# Design review: a minibinder against TsaE

Target, the bacterial tRNA threonylcarbamoyladenosine biosynthesis protein TsaE: MKKAVGNTSETEPLKLKSRSPRQTQLLGRQIGKLAQRGDILLFTGNLGTGKTCLIQGIAYGLGVKEHPASPSFVIVREYHGRLPLYHIDFYRLDHVEEIAKLGLEEYLYGNGVCAVEWAEKGLEVLPEKNLLVTLNYVSDSDTERAICLEPRGERYLELVKKLKVSLK

Starting binder, 83 residues: MSDEELSEEEKAERYADHQDNAERMVAVLLKLAQKEAESEEEFKEEEKEIMDRFVKNQKKLDEDASPEEARERFEELAEKVLQ

Predicted structure:
């Protein structure tokens, strides 16, 4: 997933470290406060890197009252804050065709926020304008995570710009 | 600030991206149907389902979308995608 050459984005990815699950969730809260209708948020990273924790934060930033859990077996869960949050998880799917058959258009083209875990499995059939969030382990640390936020498209450049301000 | 509406530029970019996404979904599904259908009848059934879904989604992207224009666009995509 290489940054395109040319003019698709002038802003470098926002690279952050989180020292704890709490910091990861706080980042999510800031993203959730900035989220707008139709936002597509894609999450990649190995099991245990904090994708669900970050999405829990996003839900809380949207004002969701219930405790979000990974949708896993049901693939999609819907939560209700100031906007709908569609938490989508491709973990149990193996092929892009399976994802294409799910009928996700009602979420992707809708007026809520889509948070997609294991998004790399379905990039071919997901909107190309999105915020791609990659979480990785940090060597020699059980609790630190490297979090890279790559905006793709004008809306997401603005989201990252506002997020930078809110984190200072 | 306001969390109400995207700018006009953001709306246009979102619409174009969603249209492109819808067409990529059609391509993936048509190629799968072509590969896996065991008869012309089965393929035509699958193609119709993919078309109906595409037409429905065009209306979701644009309330004023013409079903006839959407079907025409689908036929163009299918001709391009299918050998």
């Amino acid at each position: 997933m290489k940054k395109a050459v040319g003019n698709t984005s002038e802003t470098e990815p926002l690279k952050l470290k989180s020292r704890s699950p709490r910091q990861t969730q706080l980042l999510g809260r800031q993203i959730g406060k900035l989220a707008q209708r139709g936002d597509i948020l894609l999450f990649t990273g190995n099991l245990g890197t904090g994708k669900t924790c970050l999405i829990q934060g996003i839900a809380y930033g949207l004002g969701v009252k219930e405790h979000p859990a990974s949708p896993s077996f049901v693939i999609v869960r819907e939560y209700h804050g100031r906007l709908p949050l569609y938490h989508i998880d491709f973990y149990r799917l193996d092929h892009v065709e399976e994802i294409a058959k799910l009928g996700l258009e009602e979420y992707l083209y809708g007026n809520g926020v889509c948070a997609v875990e294991w998004a790399e499995k379905g990039l071919e059939v997901l909107p190309e304008k999105n915020l791609l969030v990659t979480l990785n382990y940090v060597s020699d640390s059980d609790t630190e995570r490297a979090i890279c936020l790559e905006p793709r498209g004008e809306r997401y450049l603005e989201l990252v710009k506002k997020l930078k301000v809110s984190l200072k | 600030m306001s969390d109400e509406e995207l700018s006009e530029e953001e709306k246009a970019e979102r619409y174009a991206d969603h249209q492109d996404n819808a067409e990529r979904m059609v391509a993936v599904l048509l190629k799968l149907a072509q590969k896996e259908a065991e008869s012309e009848e089965e393929f035509k059934e699958e193609e119709k389902e993919i078309m109906d879904r595409f037409v429905k989604n065009q209306k979701k992207l644009d309330e004023d979308a013409s079903p006839e224009e959407a079907r025409e666009r689908f036929e163009e995509l299918a001709e391009k995608v299918l050998q």

The site runs from the target's helical residues E97, A100, K101, E105 and Y109, across the E124–K129 stretch, to G153–R155 and the nearby Q36–D39 loop. Binder helix 1 lies along it, and helix 2 adds R53, N57 and L61 beside target E105 and Y109. All structures and effects on binding here are estimates from structure prediction, not measurements.

Each variant is built on the current lead and compared with it. Mutations always refer to the binder.

## The N-terminus and the center of the site

S2L+D3N in the binder is predicted to strengthen binding. Both positions lie in the N-terminal loop. S2 grazes target Q36, whereas L2 grazes R37; D3 brushes target Q36 and R82, whereas N3 has no lasting partner. Binder L6 also comes to rest against target R155. Such light contacts do not explain the gain, and neither mutation can be credited alone. This variant becomes the current lead.

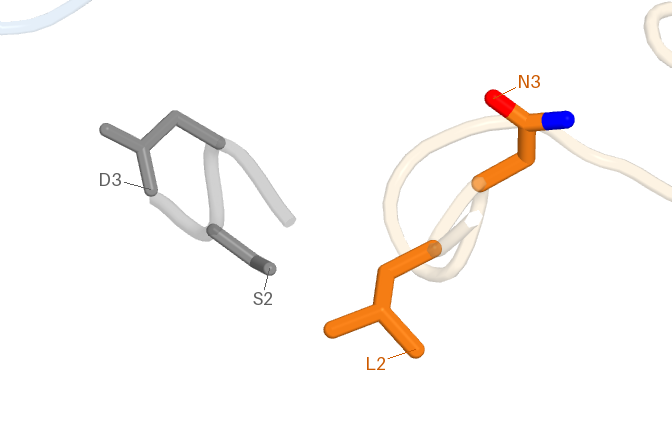
D3N and S2L, with the old binder laid onto the new pose, old side chains gray and new ones orange; target residues, blue in close-ups, are too distant to be drawn. Dashes in these pictures mark polar contacts in a single prediction; a bond that most other predictions lack is treated as absent in the text.

Should N21L+R24H be made, recognition of the target is expected to deteriorate sharply. In the middle of helix 1, N21 hydrogen-bonds to target Y109 and the backbone of V125 and L126, while R24 bonds to the backbone of E124 and L126 and leans on E128. L21 keeps only nonpolar contact, and the shorter H24 keeps only the E124 bond. Either change could be responsible, and the lead stands.

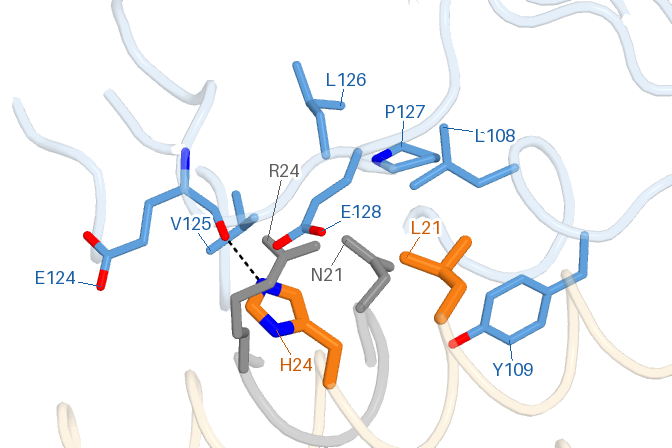
N21L and R24H beside target L108, Y109 and E124–E128.

The complex formed with the binder bearing R24A+R53P is likely far looser than with the current lead. No reliable pose emerges. Alanine cannot make R24's backbone bonds, and proline removes the helix 2 arginine that bonds to the target's A100 backbone and pairs with E105. Proline may also distort that helix, but these effects cannot be separated here.

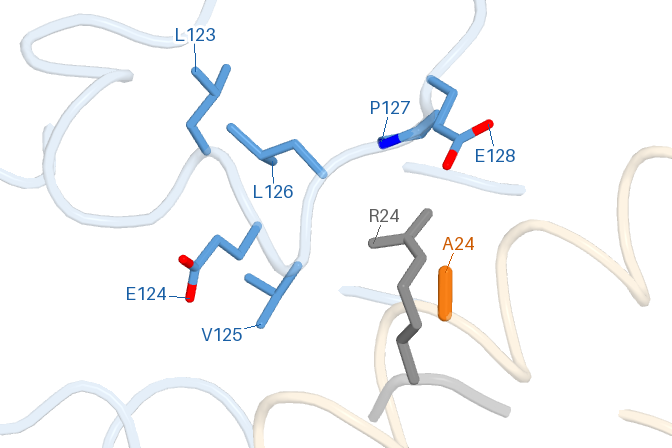
R24A beside target L123–E128.

## Helix 1 along P127–K129

E13R on this target: a probable large impairment. Binder E13 forms a salt bridge with target K129, hydrogen-bonds to the E154 backbone and lies against G153. R13 holds none of these, and binder L6 and E10 lose their contacts around E154 and R155. Placing a positive charge beside K129 plausibly dislodges this end of the helix.

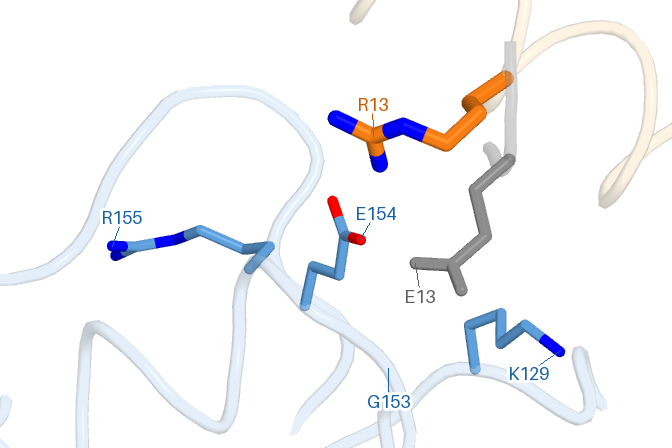
E13R with target K129, G153, E154 and R155.

N21L by itself is predicted to weaken binding greatly. Leucine touches target L108, Y109 and V125–P127, but makes none of the asparagine's hydrogen bonds. Binder D17 gains a salt bridge to K129, while L6 and E10 lose their hold near R155. This mutation would suffice to account for the earlier N21L+R24H result, so the effect of R24H remains unknown.

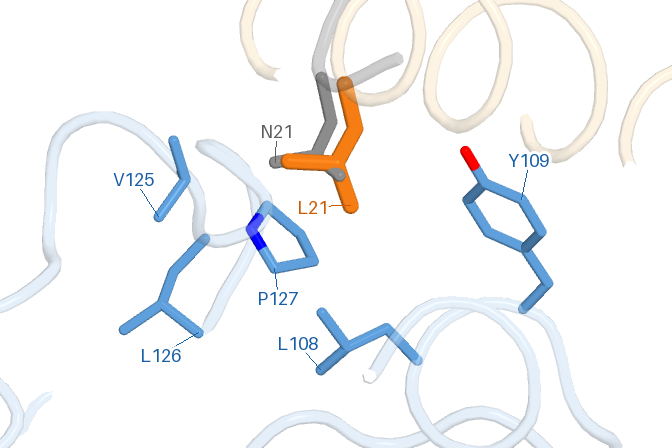
N21L among target L108, Y109 and V125–P127.

Should D17Q be made, recognition is expected to deteriorate markedly. Binder D17 sits against target P127–K129 and hydrogen-bonds to the backbone of both E128 and K129. Glutamine removes the like-charge pairing with E128 but retains only the K129 bond, and L6 and E10 again lose contact. A short carboxylate suits a run of backbone NH groups, and that fit seems to outweigh the nearby negative charge.

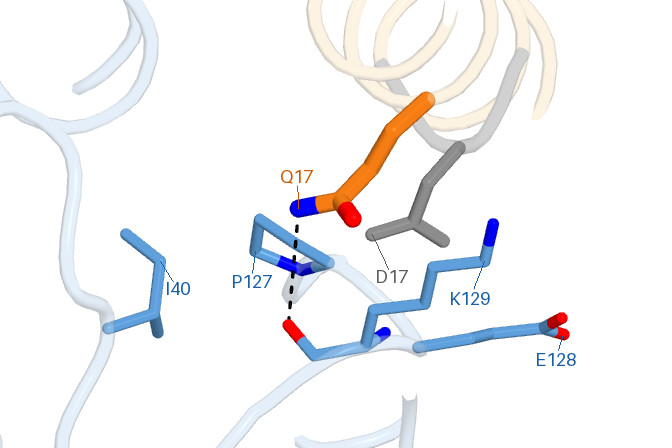
D17Q with target I40, P127, E128 and K129.

## Both helices, from A100 to K129

With R53V, the complex is likely far looser than with the current lead. The model cannot place this binder with confidence. Valine offers neither the salt bridge to target E105 nor the reach to the A100 backbone. Changing R53 is therefore costly even without proline, which suggests that its long, charged side chain anchors helix 2.

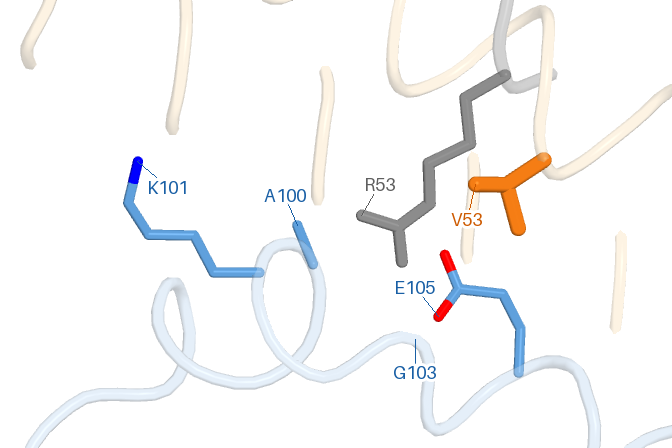
R53V near target A100, K101, G103 and E105.

D17E+L29R on this target: a probable severe impairment. There is no dependable pose to inspect. Glutamate keeps the charge of D17 but may overshoot the target's E128–K129 backbone. Farther along helix 1, arginine replaces a leucine resting on target A100 and brings positive charge near K101. Both are plausible liabilities, and neither is isolated.

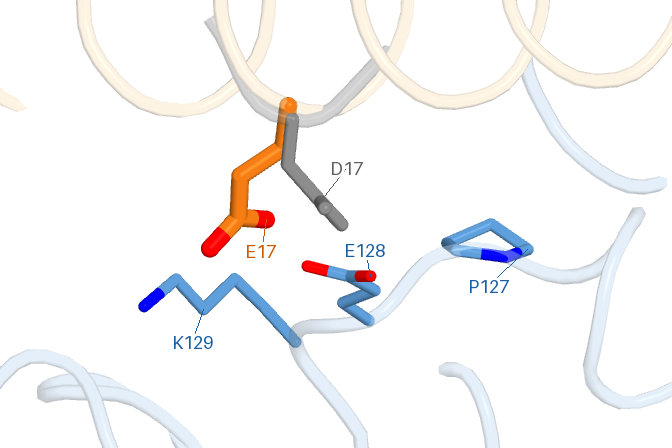
D17E with target P127, E128 and K129, the variant laid onto the earlier design's pose.

E5T+E13K is predicted to weaken binding substantially. E5, in the N-terminal loop, hydrogen-bonds to target Q36, while T5 finds no regular partner. K13 gives up the E13 contacts with K129, G153 and E154, and binder D17 takes up a salt bridge with K129. The resemblance to E13R points to the charge reversal, although E5T may contribute.

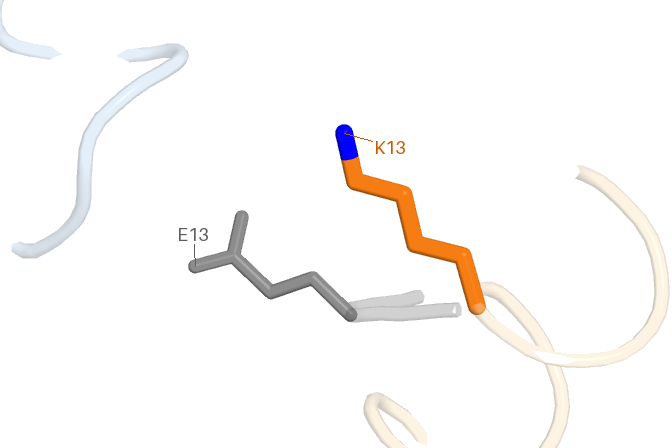
E13K, with the old binder laid onto the new pose and no target residue near enough to draw.

Should N21F be made, recognition is expected to fall steeply. Like leucine, phenylalanine contacts target L108, Y109 and V125–P127 without hydrogen bonding. The rest of helix 1 adjusts: M25 trades target E105 for A100, R24 leaves E128, and V28 leaves E97. A new salt bridge from binder E36 to target K101 does not compensate. The ring may be too bulky for the helix to sit as before.

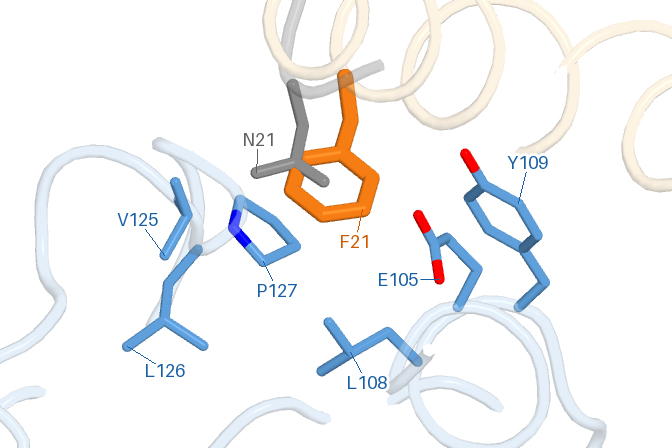
N21F among target E105, L108, Y109 and V125–P127.

The complex bearing R24F+L32E is likely looser than with the current lead, though not drastically. F24 lies against target M1, E124 and V125, replacing arginine's backbone hydrogen bonds with surface contact. L32 rests on target E97; E32 keeps that contact and gains a salt bridge to K101, but puts its charge beside that of E97. Either the lost bonds or the repulsion could explain the decline.

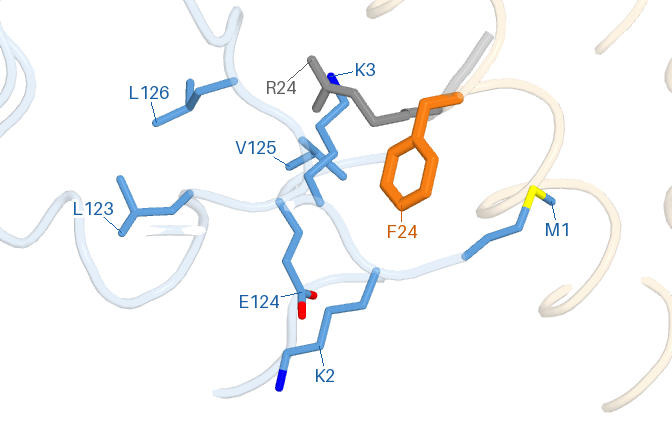
R24F with target M1–K3 and L123–L126.

## The R37–D39 loop and the length of helix 1

R14M+H18R on this target: probably a wash. Binder R14 bonds to the target's R37 backbone, lies against G38 and forms a salt bridge with D39, though it is also close to the positive R155. M14 only skims G38. One turn along, H18 simply touches target Y109, whereas R18 adds hydrogen bonds to the backbone of L108, Y109 and G110. Gain and loss may cancel, or both may be small. The lead is unchanged.

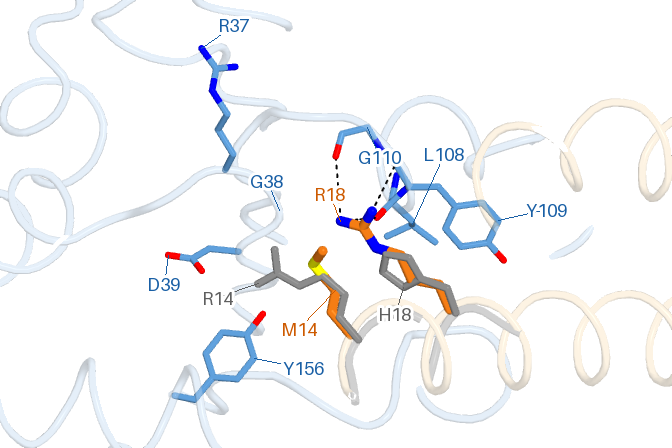
H18R and R14M with target R37–D39, L108–G110 and Y156.

N21A is predicted to leave binding about as it is. Alanine touches only target P127, while binder H18, A22 and M25 gain contacts with P127, Y109 and A100, respectively. Since alanine also lacks the asparagine's hydrogen bonds, their loss alone cannot explain the leucine and phenylalanine results. More likely, large nonpolar side chains crowd this spot or shield polar target groups without satisfying them. The lead keeps N21.

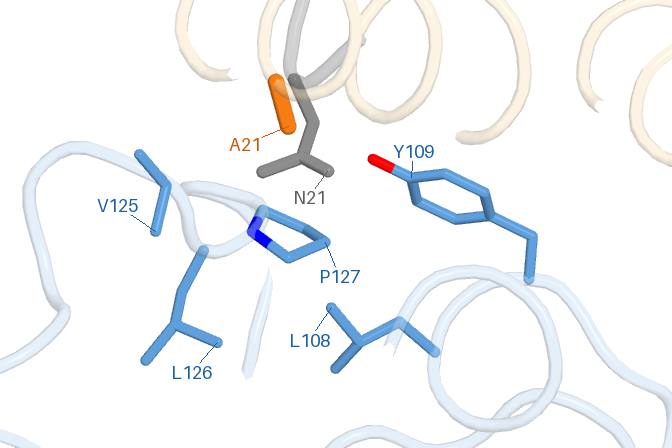
N21A among target L108, Y109 and V125–P127.

Should R14D be made, recognition is expected to deteriorate considerably. D14 keeps none of the arginine's contacts with target R37–D39, and binder E10 and E13 lose contacts as well. Methionine was tolerated here, at least alongside H18R, so the added harm may come from placing a negative charge near target D39.

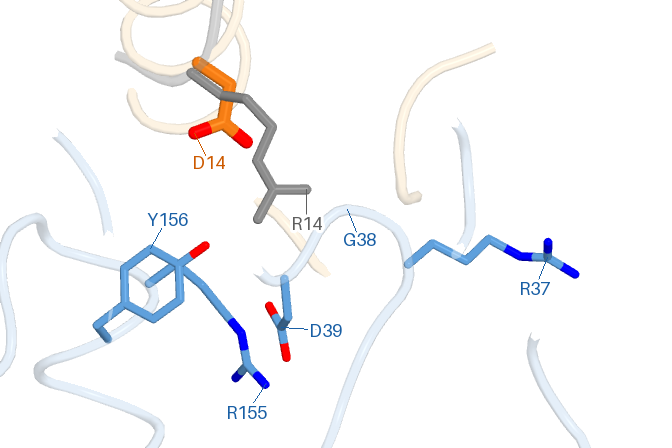
R14D with target R37–D39, R155 and Y156.

With L29E+L32V, the complex is likely much looser than with the current lead. No trustworthy pose is found. In the lead, these leucines cover target A100 and E97. Glutamate puts a charge at a nonpolar contact, while valine has less reach and is less suited to a helix. Both variants that charge position 29 lose their pose, but each carries a second mutation, so the case for leucine is only suggestive.

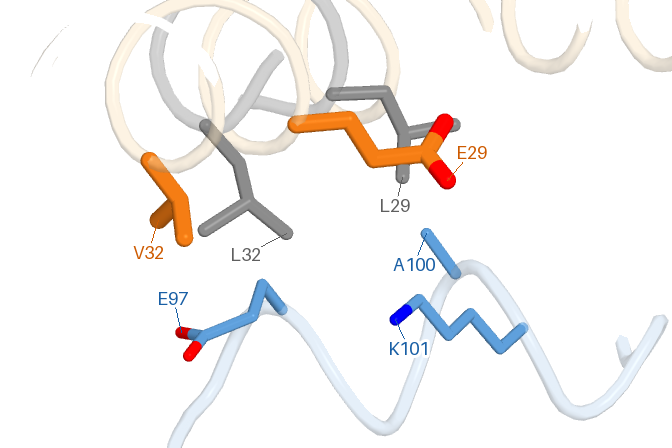
L32V and L29E with target E97, A100 and K101.

## Around Y109

L61I on this target: a probable improvement. This helix 2 residue rests against target Y109 as either leucine or isoleucine. Binder A22 now also lies against Y109, and D17 is no longer close to the like charge of E128. The differently branched side chain may seat the helices better around the tyrosine, though the contacts only hint at this. The variant becomes the current lead, carrying S2L+D3N with it.

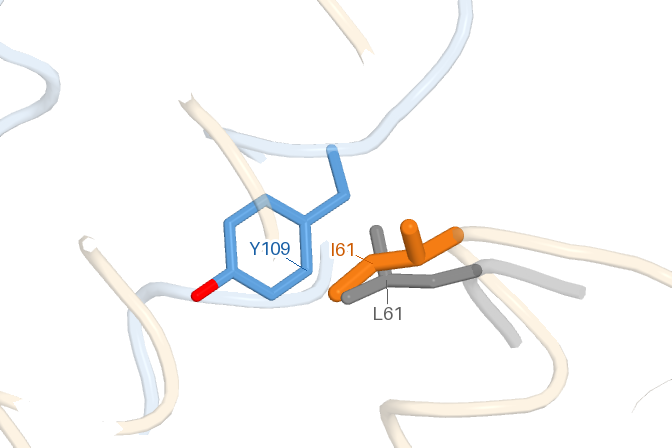
L61I beside target Y109.

E9L+H18E is predicted to weaken binding severely. The binder's placement becomes uncertain. L9 removes a charge that lies close to target E154, which might seem helpful. E18 replaces the histidine on target Y109 with an acid, near the backbone to which R18 donated hydrogen bonds. Repulsion from those carbonyls is a possible cause, but the pair leaves it unproven.

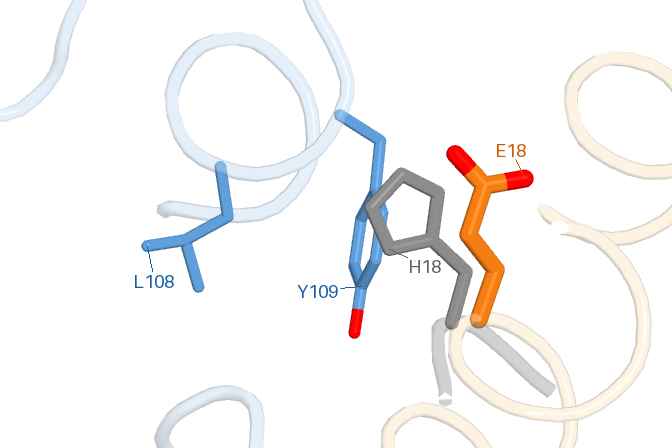
H18E beside target L108 and Y109.

Should N21L be made in the lead that carries I61, recognition is expected to deteriorate sharply. Leucine again exchanges the hydrogen bonds to target Y109, V125 and L126 for nonpolar contact. Binder D17 gains its salt bridge to K129, while E10 loses E154 and R155 and E13 loses G153. The change at position 61 does not appear to make room for leucine here.

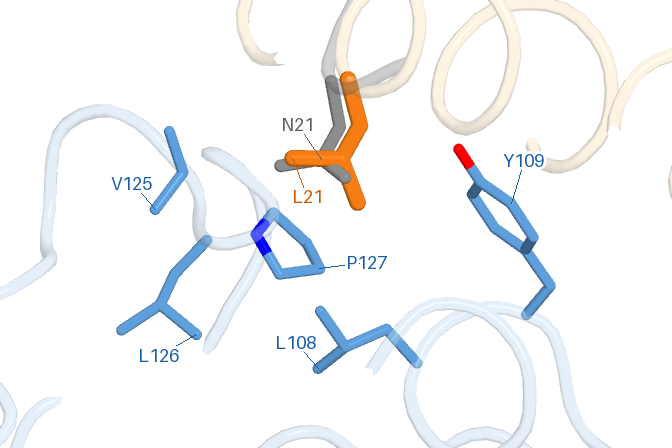
N21L with target L108, Y109 and V125–P127.

## What the target wants from a binder

The best design overall carries S2L+D3N+L61I. Its interface is modelled with confidence, and it is predicted to bind far better than the starting binder.

Its sequence: MLNEELSEEEKAERYADHQDNAERMVAVLLKLAQKEAESEEEFKEEEKEIMDRFVKNQKKIDEDASPEEARERFEELAEKVLQ

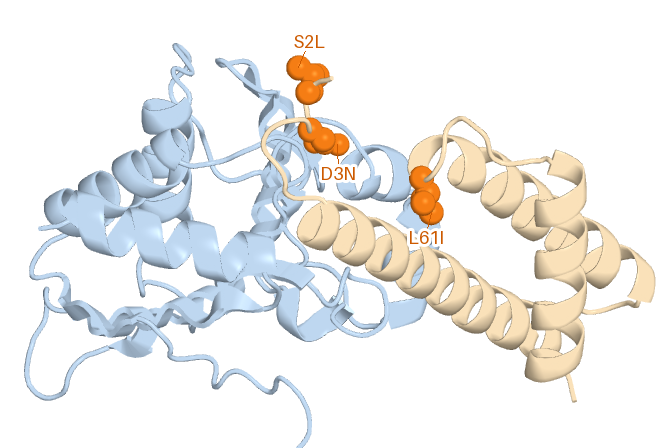
The whole final complex, with the target pale blue, the binder pale orange and side chains that differ from the start as orange spheres.

The predictions favor a binder that matches the target's charges and exposed backbone. The clearest anchors are an acid at binder position 13 for target K129, a short aspartate at 17 for the E128–K129 backbone, and arginine at 53 for E105 and the A100 backbone. Position 21 should stay small, as asparagine or alanine. Arginine at 14 suits target D39, although methionine is tolerated when paired with arginine at 18.

Around target Y109, the predictions favor isoleucine over leucine at binder position 61. Leucine at 2 with asparagine at 3 is also favored, for reasons that remain unclear. Arginine at 24, facing the E124–L126 backbone, and leucines at 29 and 32, over E97, A100 and K101, are worth keeping, though that evidence comes only from paired mutations.

The predictions argue against a positive charge at 13, an acid at 14, glutamine at 17, a large hydrophobe at 21 and loss of the arginine at 53. With less certainty, they also disfavor glutamate at 17 or 18 and either charge at 29.